Designing a minibinder against a bacterial single-stranded DNA-binding protein

The target was a bacterial single-stranded DNA-binding protein.

Target sequence: MLNKAMLIGRLGAAPEIRYTQSGIPVATFQIATNERWTNKDGGKEERTEWHRIVVWNQLAEICEKHLNKGKLVYIEGPIRTREYQDKEGNTKRITEVVARNMQMLDRAGDGRKEEVPPPAEDDIPF

Starting binder sequence: GRSAEELLELAEELIREAEENGDEETYARAYRAYQRLYEEVEEDGGDVEEYYDLYDDFNDVAYDIFYRREERRQ

Structure prediction before any mutation:
């Protein structure tokens, strides 16, 4: 069986890093991927998908140190789905990519800001 | 001290134990052994890519323990 996502996209905000009680780092961020096409009537269309990325261990610290809003990255890892409860007690599902590999694709010193707005998220426990 | 081979064996034993019992401290001990292994191999100019599969195991086990362990807090 195979479970691997491969994404190239831009960060909507800098990664958030947290540490477990035992000191294990975890970083989270979202990246946007865009599709553009011309429909049958000649009109231009665009769709943006947001992907939640979770990074554990040493790679988490690398991401927090080197990534910021608008950075273009390659992300690779399995897709995972889990449940959590929001403030109102409703069960919600979250789908995320657990990064095994991250590569920065921008030129050195080019942290150009992407204009795609970050999505709103419910309170997700970490 | 411990050799790279001893560190690898220790990390492998501890990560499998952490996977089985979901114990956070066992995971942290396993990861510390892995970090030492990585440092030893890197300092000696060795091929750290030999341990990529083991690092992937740590990612999977961390997700399970820290995100899916509510059932284990009883």

All structures and binding effects described here, however plausible, were computed rather than measured.

1. A4I+Y67F ranked better than the starting design and was carried forward. In binder helix 3, Phe67 lay against the target's Val54, Trp56, Arg82 and Phe126 just as tyrosine had, suggesting that this largely nonpolar patch had no need of the hydroxyl. Position 4, in helix 1, made no lasting target contact before or after. Binder Glu24 also gained hydrogen bonds to target Thr20 and the Gln21 backbone, so the source of the gain was uncertain.

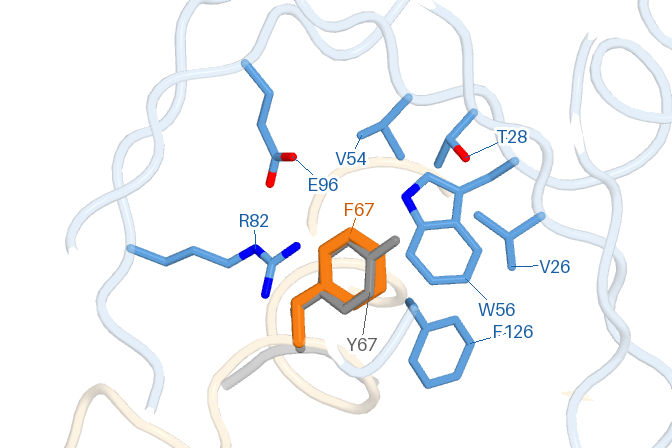
Y67F beside target Val54, Trp56, Arg82 and Phe126, with the old side chain gray, the new one orange and target residues blue. In every panel, a dashed line is a polar contact in that particular model; the text counts only contacts that most of the models share.

2. E25H+Y31G ranked far worse than the best design so far. In binder helix 2, Glu25 had only grazed target Ser22, whereas Tyr31 had rested on target Ile24 and Asn57 and hydrogen-bonded to the Gln58 backbone. The variant could not be placed reliably on the target. Glycine removes the ring and tends to loosen helices, and either effect may have mattered.

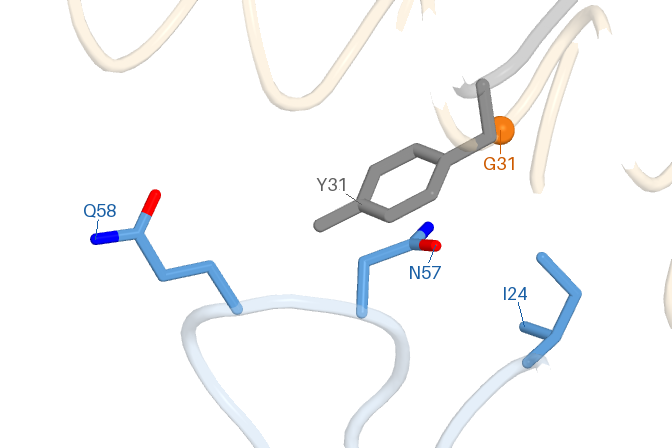
Y31G with target Ile24, Asn57 and Gln58.

3. With D56E+F66L, computed binding went down sharply. In binder helix 3, Glu56 kept aspartate's salt bridge to target Arg100, and Leu66 touched target Thr20, Ile24 and Trp56 as phenylalanine had. These unchanged partners did not explain the drop, although leucine may have fitted tryptophan less well than a flat ring did.

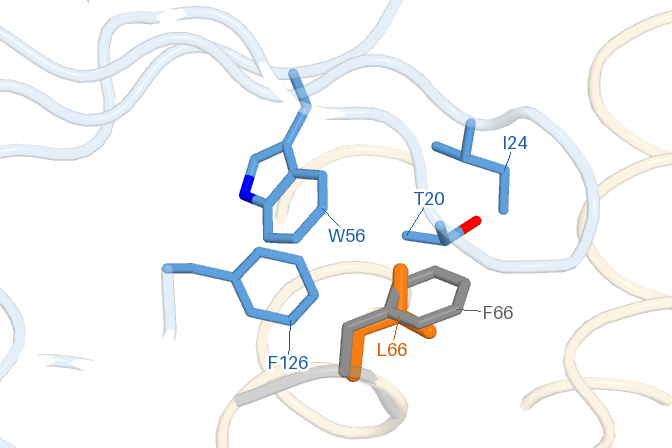
F66L among target Thr20, Ile24 and Trp56.

4. Y31G+Y63H was expected to be a much weaker binder. Besides again removing the binder's Tyr31 ring, it replaced Tyr63 in helix 3, which had lain across target Arg80, Arg82, Glu96 and Val98 and hydrogen-bonded to Glu96. The shorter histidine might not have spanned that surface, but no dependable model of the complex emerged.

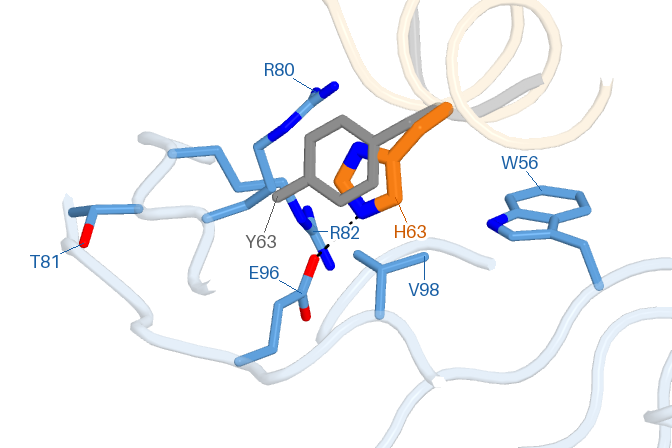
Y63H near target Arg80, Arg82, Glu96 and Val98.

5. Computed binding went up with N59S+E70P, which became the best design so far. Binder Asn59 had packed against target Val98 and hydrogen-bonded to the Ala99 backbone, whereas serine only brushed that area. Position 70, also in helix 3, had no persistent target contact as either residue. Binder Tyr55 shifted its packing from target Asn57 to Leu59 and Arg100, and binder Tyr31 reached target Pro25. The smaller serine perhaps let the helices settle differently, though its effect was not separated from proline's.

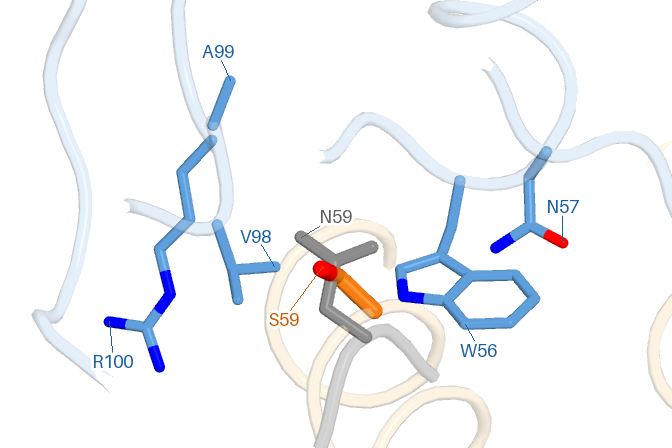
N59S with target Trp56, Asn57, Val98 and Ala99.

6. D56W+A62H ranked far worse. In binder helix 3, Asp56 had formed a salt bridge with target Arg100, and Ala62 had sat against target Trp56. The variant's placement was too uncertain to interpret, but lost negative charge and added bulk were both plausible causes.

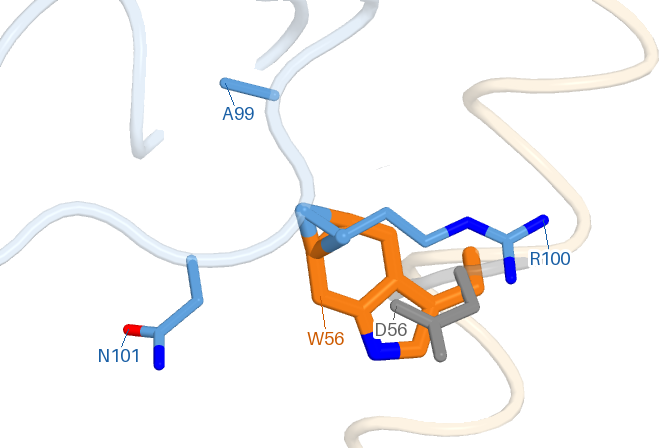
D56W beside target Ala99, Arg100 and Asn101.

7. F66P+F67A sent computed binding steeply down. Both binder phenylalanines had packed against target Trp56 and the residues around it, and without them no bound arrangement could be predicted with confidence. Beyond the loss of aromatic surface, proline may have distorted helix 3, since it cannot donate a backbone hydrogen bond.

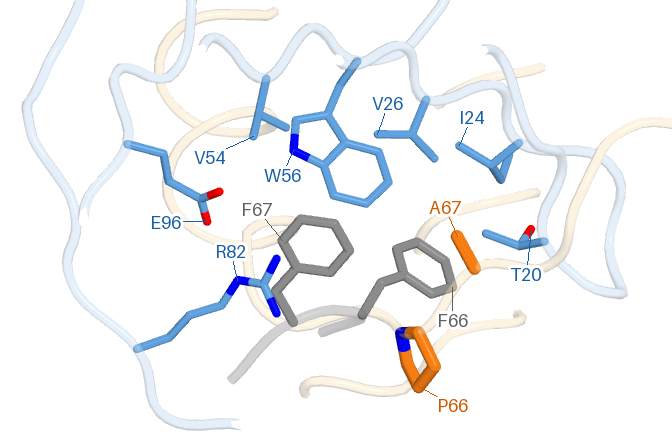
F66P+F67A laid onto the earlier design's pose, with target Ile24, Val54, Trp56 and Arg82.

8. A28W+D60E was expected to be a far weaker binder. In binder helix 2, Ala28 had skimmed target Ser22 and Ile24, while tryptophan packed against Ser22 and hydrogen-bonded to its backbone. In helix 3, Glu60 preserved aspartate's salt bridges to target Arg80 and Arg100. The contacts thus gave no clear reason for the loss.

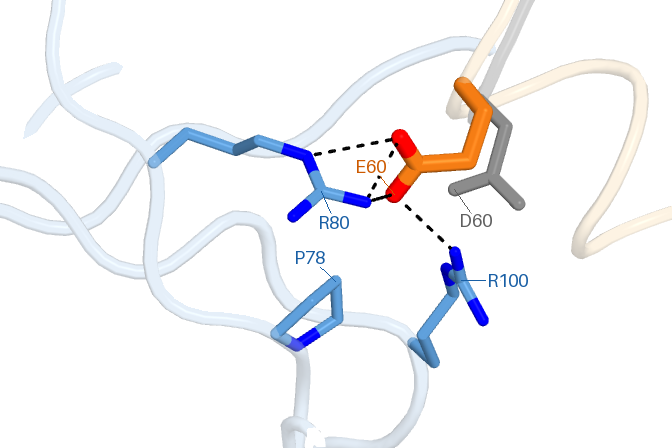
D60E with target Pro78, Arg80 and Arg100.

9. E24L+D60V ranked much worse. Binder position 24, in helix 2, went from grazing target Ser22 to packing against target Ile24. Binder Val60 touched target Pro78 but gave up the salt bridges to Arg80 and Arg100. The new nonpolar contacts apparently did not make up for the lost charge pairing.

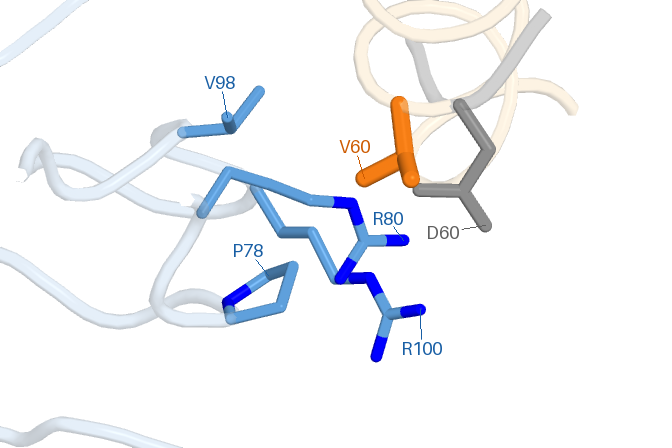
D60V near target Pro78, Arg80 and Arg100.

10. For E25Y+F66L, computed binding went far down. Binder Tyr25 made fuller contact with target Ser22 than glutamate had, while binder Leu66 retained target Thr20 and Trp56 but lost Ile24. This second setback with Leu66 pointed toward a preference for phenylalanine, although neither variant tested it alone.

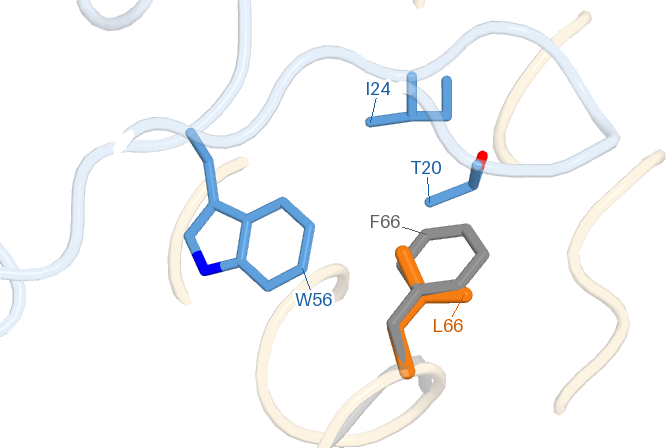
F66L beside target Thr20, Ile24 and Trp56.

11. Y38T+F58T ranked far worse. In binder helix 2, position 38 lost its faint contact with target Gln58, and in helix 3, position 58 still just brushed target Asn57. Binder Tyr55, however, lost its hydrogen bond to the target Trp56 backbone and its packing against Leu59 and Arg100. The replaced rings may have supported the interface indirectly by holding the helices in place.

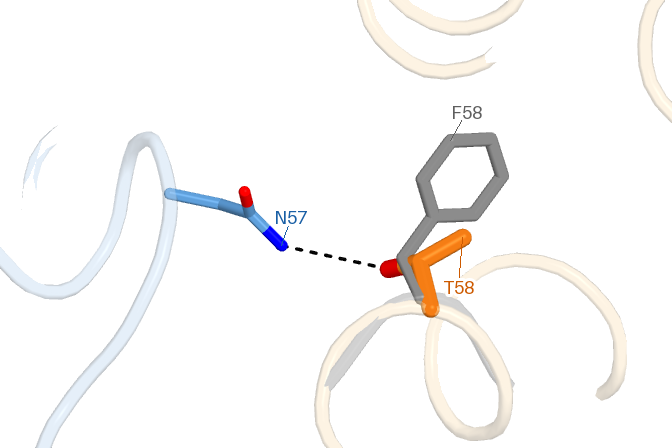
F58T next to target Asn57.

12. A62M+F66Y was expected to be a much weaker binder. Binder Met62 reached target Ile24 as well as Trp56, while binder Tyr66 exchanged target Ile24 for Phe126. The binder's Tyr31 and Tyr55 both lost some packing, so the larger side chains may have nudged the helices out of position.

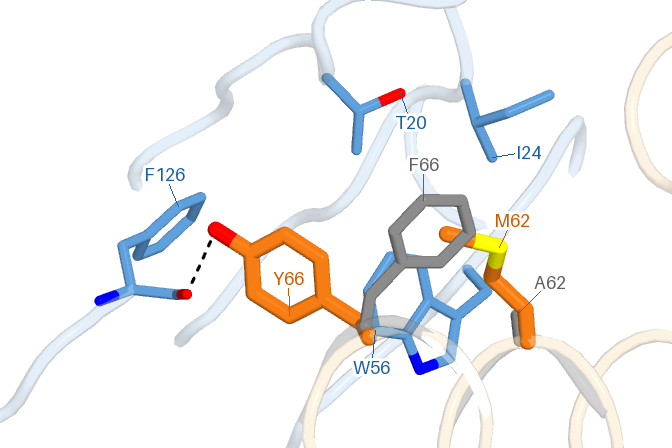
A62M+F66Y among target Thr20, Ile24, Trp56 and Phe126.

13. With D60Q+Y63E, computed binding went down heavily. The binder's neutral Gln60 lost the salt bridges and hardly reached target Arg100. Binder Glu63 touched target Trp56 and Val98 but lacked tyrosine's contacts with Arg80, Arg82 and Glu96. An acid at position 63 seemed a poor substitute for one at 60, and it may also have repelled target Glu96.

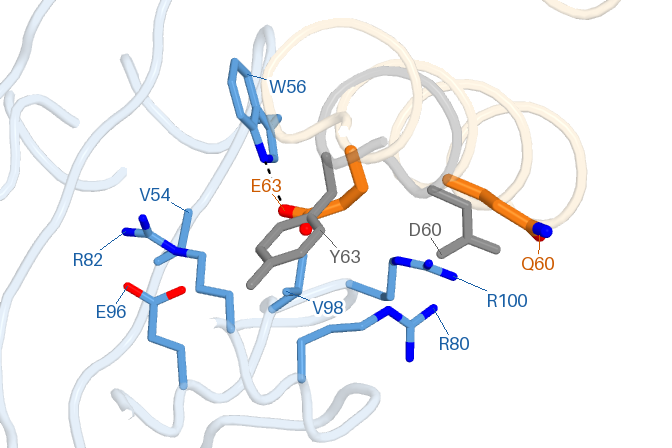
D60Q+Y63E with target Trp56, Arg80, Glu96, Val98 and Arg100.

14. Y31H+A62K ranked much worse. Binder Tyr31 had covered target Ile24, Pro25 and Asn57, and binder Ala62 had fitted against target Trp56. No trustworthy complex was obtained. A smaller, more polar ring at 31 and a long, charged chain at 62 could each have spoiled that packing.

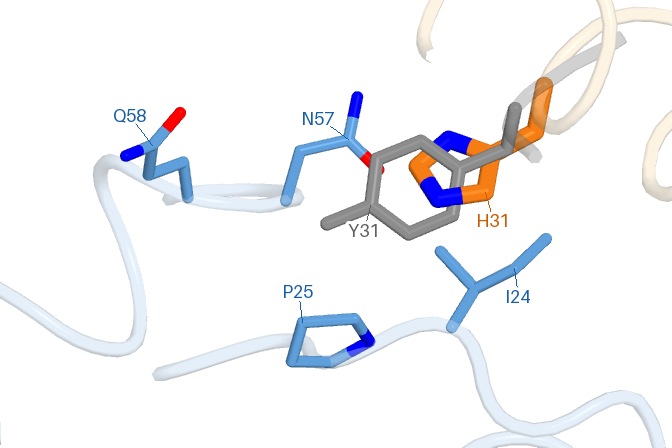
Y31H near target Ile24, Pro25, Asn57 and Gln58.

15. Y31M+F66V was expected to be a far weaker binder. Of tyrosine's partners, binder Met31 kept only target Asn57, while binder Val66 kept target Thr20 and Trp56. Both positions lost target Ile24, suggesting that nonpolar character was insufficient without the shape and reach of the rings.

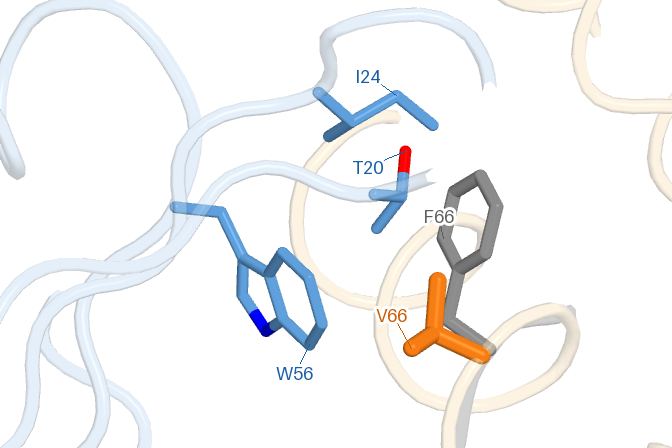
F66V with target Thr20, Ile24 and Trp56.

16. Q35K+Y52K ranked better and became the best design so far. In binder helix 3, Tyr52 had made no stable target contact, but lysine hydrogen-bonded to the backbone of target Arg100. Position 35, in helix 2, had no regular partner before or after. Binder Tyr31 lost its bond to the target Gln58 backbone, and binder Tyr63 its packing against target Arg82. The long, flexible donor at 52 plausibly outweighed these losses, though Lys35 could also have contributed.

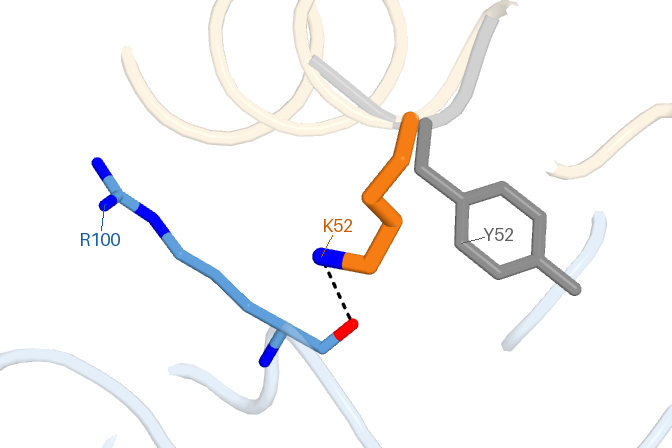
Y52K beside target Arg100.

17. D56L+F58H brought computed binding sharply down. Binder Leu56 lost aspartate's contact with target Arg100, while His58, like phenylalanine, only grazed target Asn57. The binder's Lys52 and Tyr55 also lost their hydrogen bonds to the target backbone. Leucine offers arginine no opposite charge, and histidine may have disturbed the binder's own packing.

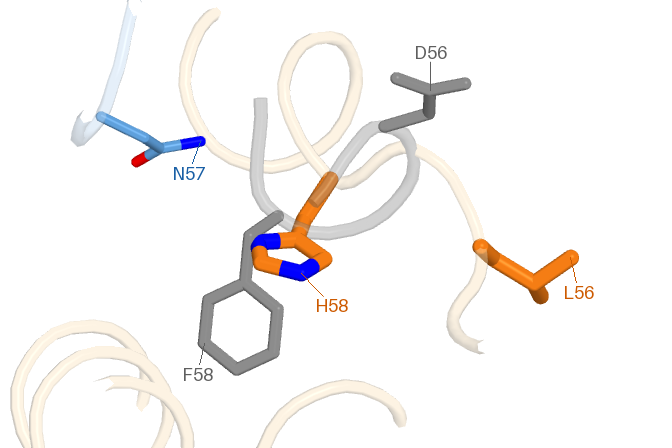
D56L+F58H near target Asn57, with the old binder laid onto the new pose.

The best design overall was variant 16, which carried A4I+Q35K+Y52K+N59S+Y67F+E70P. It ranked far better than the start, and its interface was predicted with confidence.

Final binder sequence: GRSIEELLELAEELIREAEENGDEETYARAYRAYKRLYEEVEEDGGDVEEYKDLYDDFSDVAYDIFFRRPERRQ

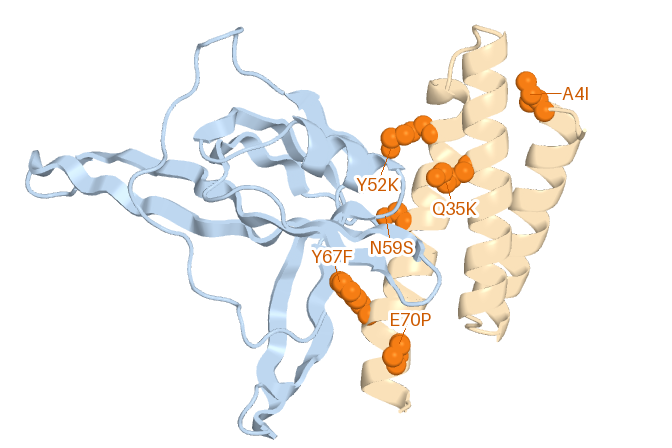
The whole final complex, with the target pale blue, the binder pale orange and side chains that differ from the start as orange spheres.

Because replacements came in pairs, preferences at single positions remained inferences. The predictions favored a nonpolar cluster on binder helix 3 around target Trp56, with a small Ala62 and phenylalanine rings at 66 and 67. They also favored binder Tyr63 against target Arg80, Glu96 and Val98, and binder Tyr31 over target Ile24, Pro25 and Asn57. Binder Tyr27 and Tyr55 added packing and hydrogen bonds but were never replaced.

Near the target's Arg80 and Arg100, the predictions favored short acidic side chains at binder positions 56 and 60, alongside a small Ser59 and a Lys52 able to reach the target backbone. They disfavored variants that enlarged binder Ala62, lengthened or neutralized those aspartates, or replaced the original rings at 31, 63 and 66, or even the ring at 58, which scarcely met the target.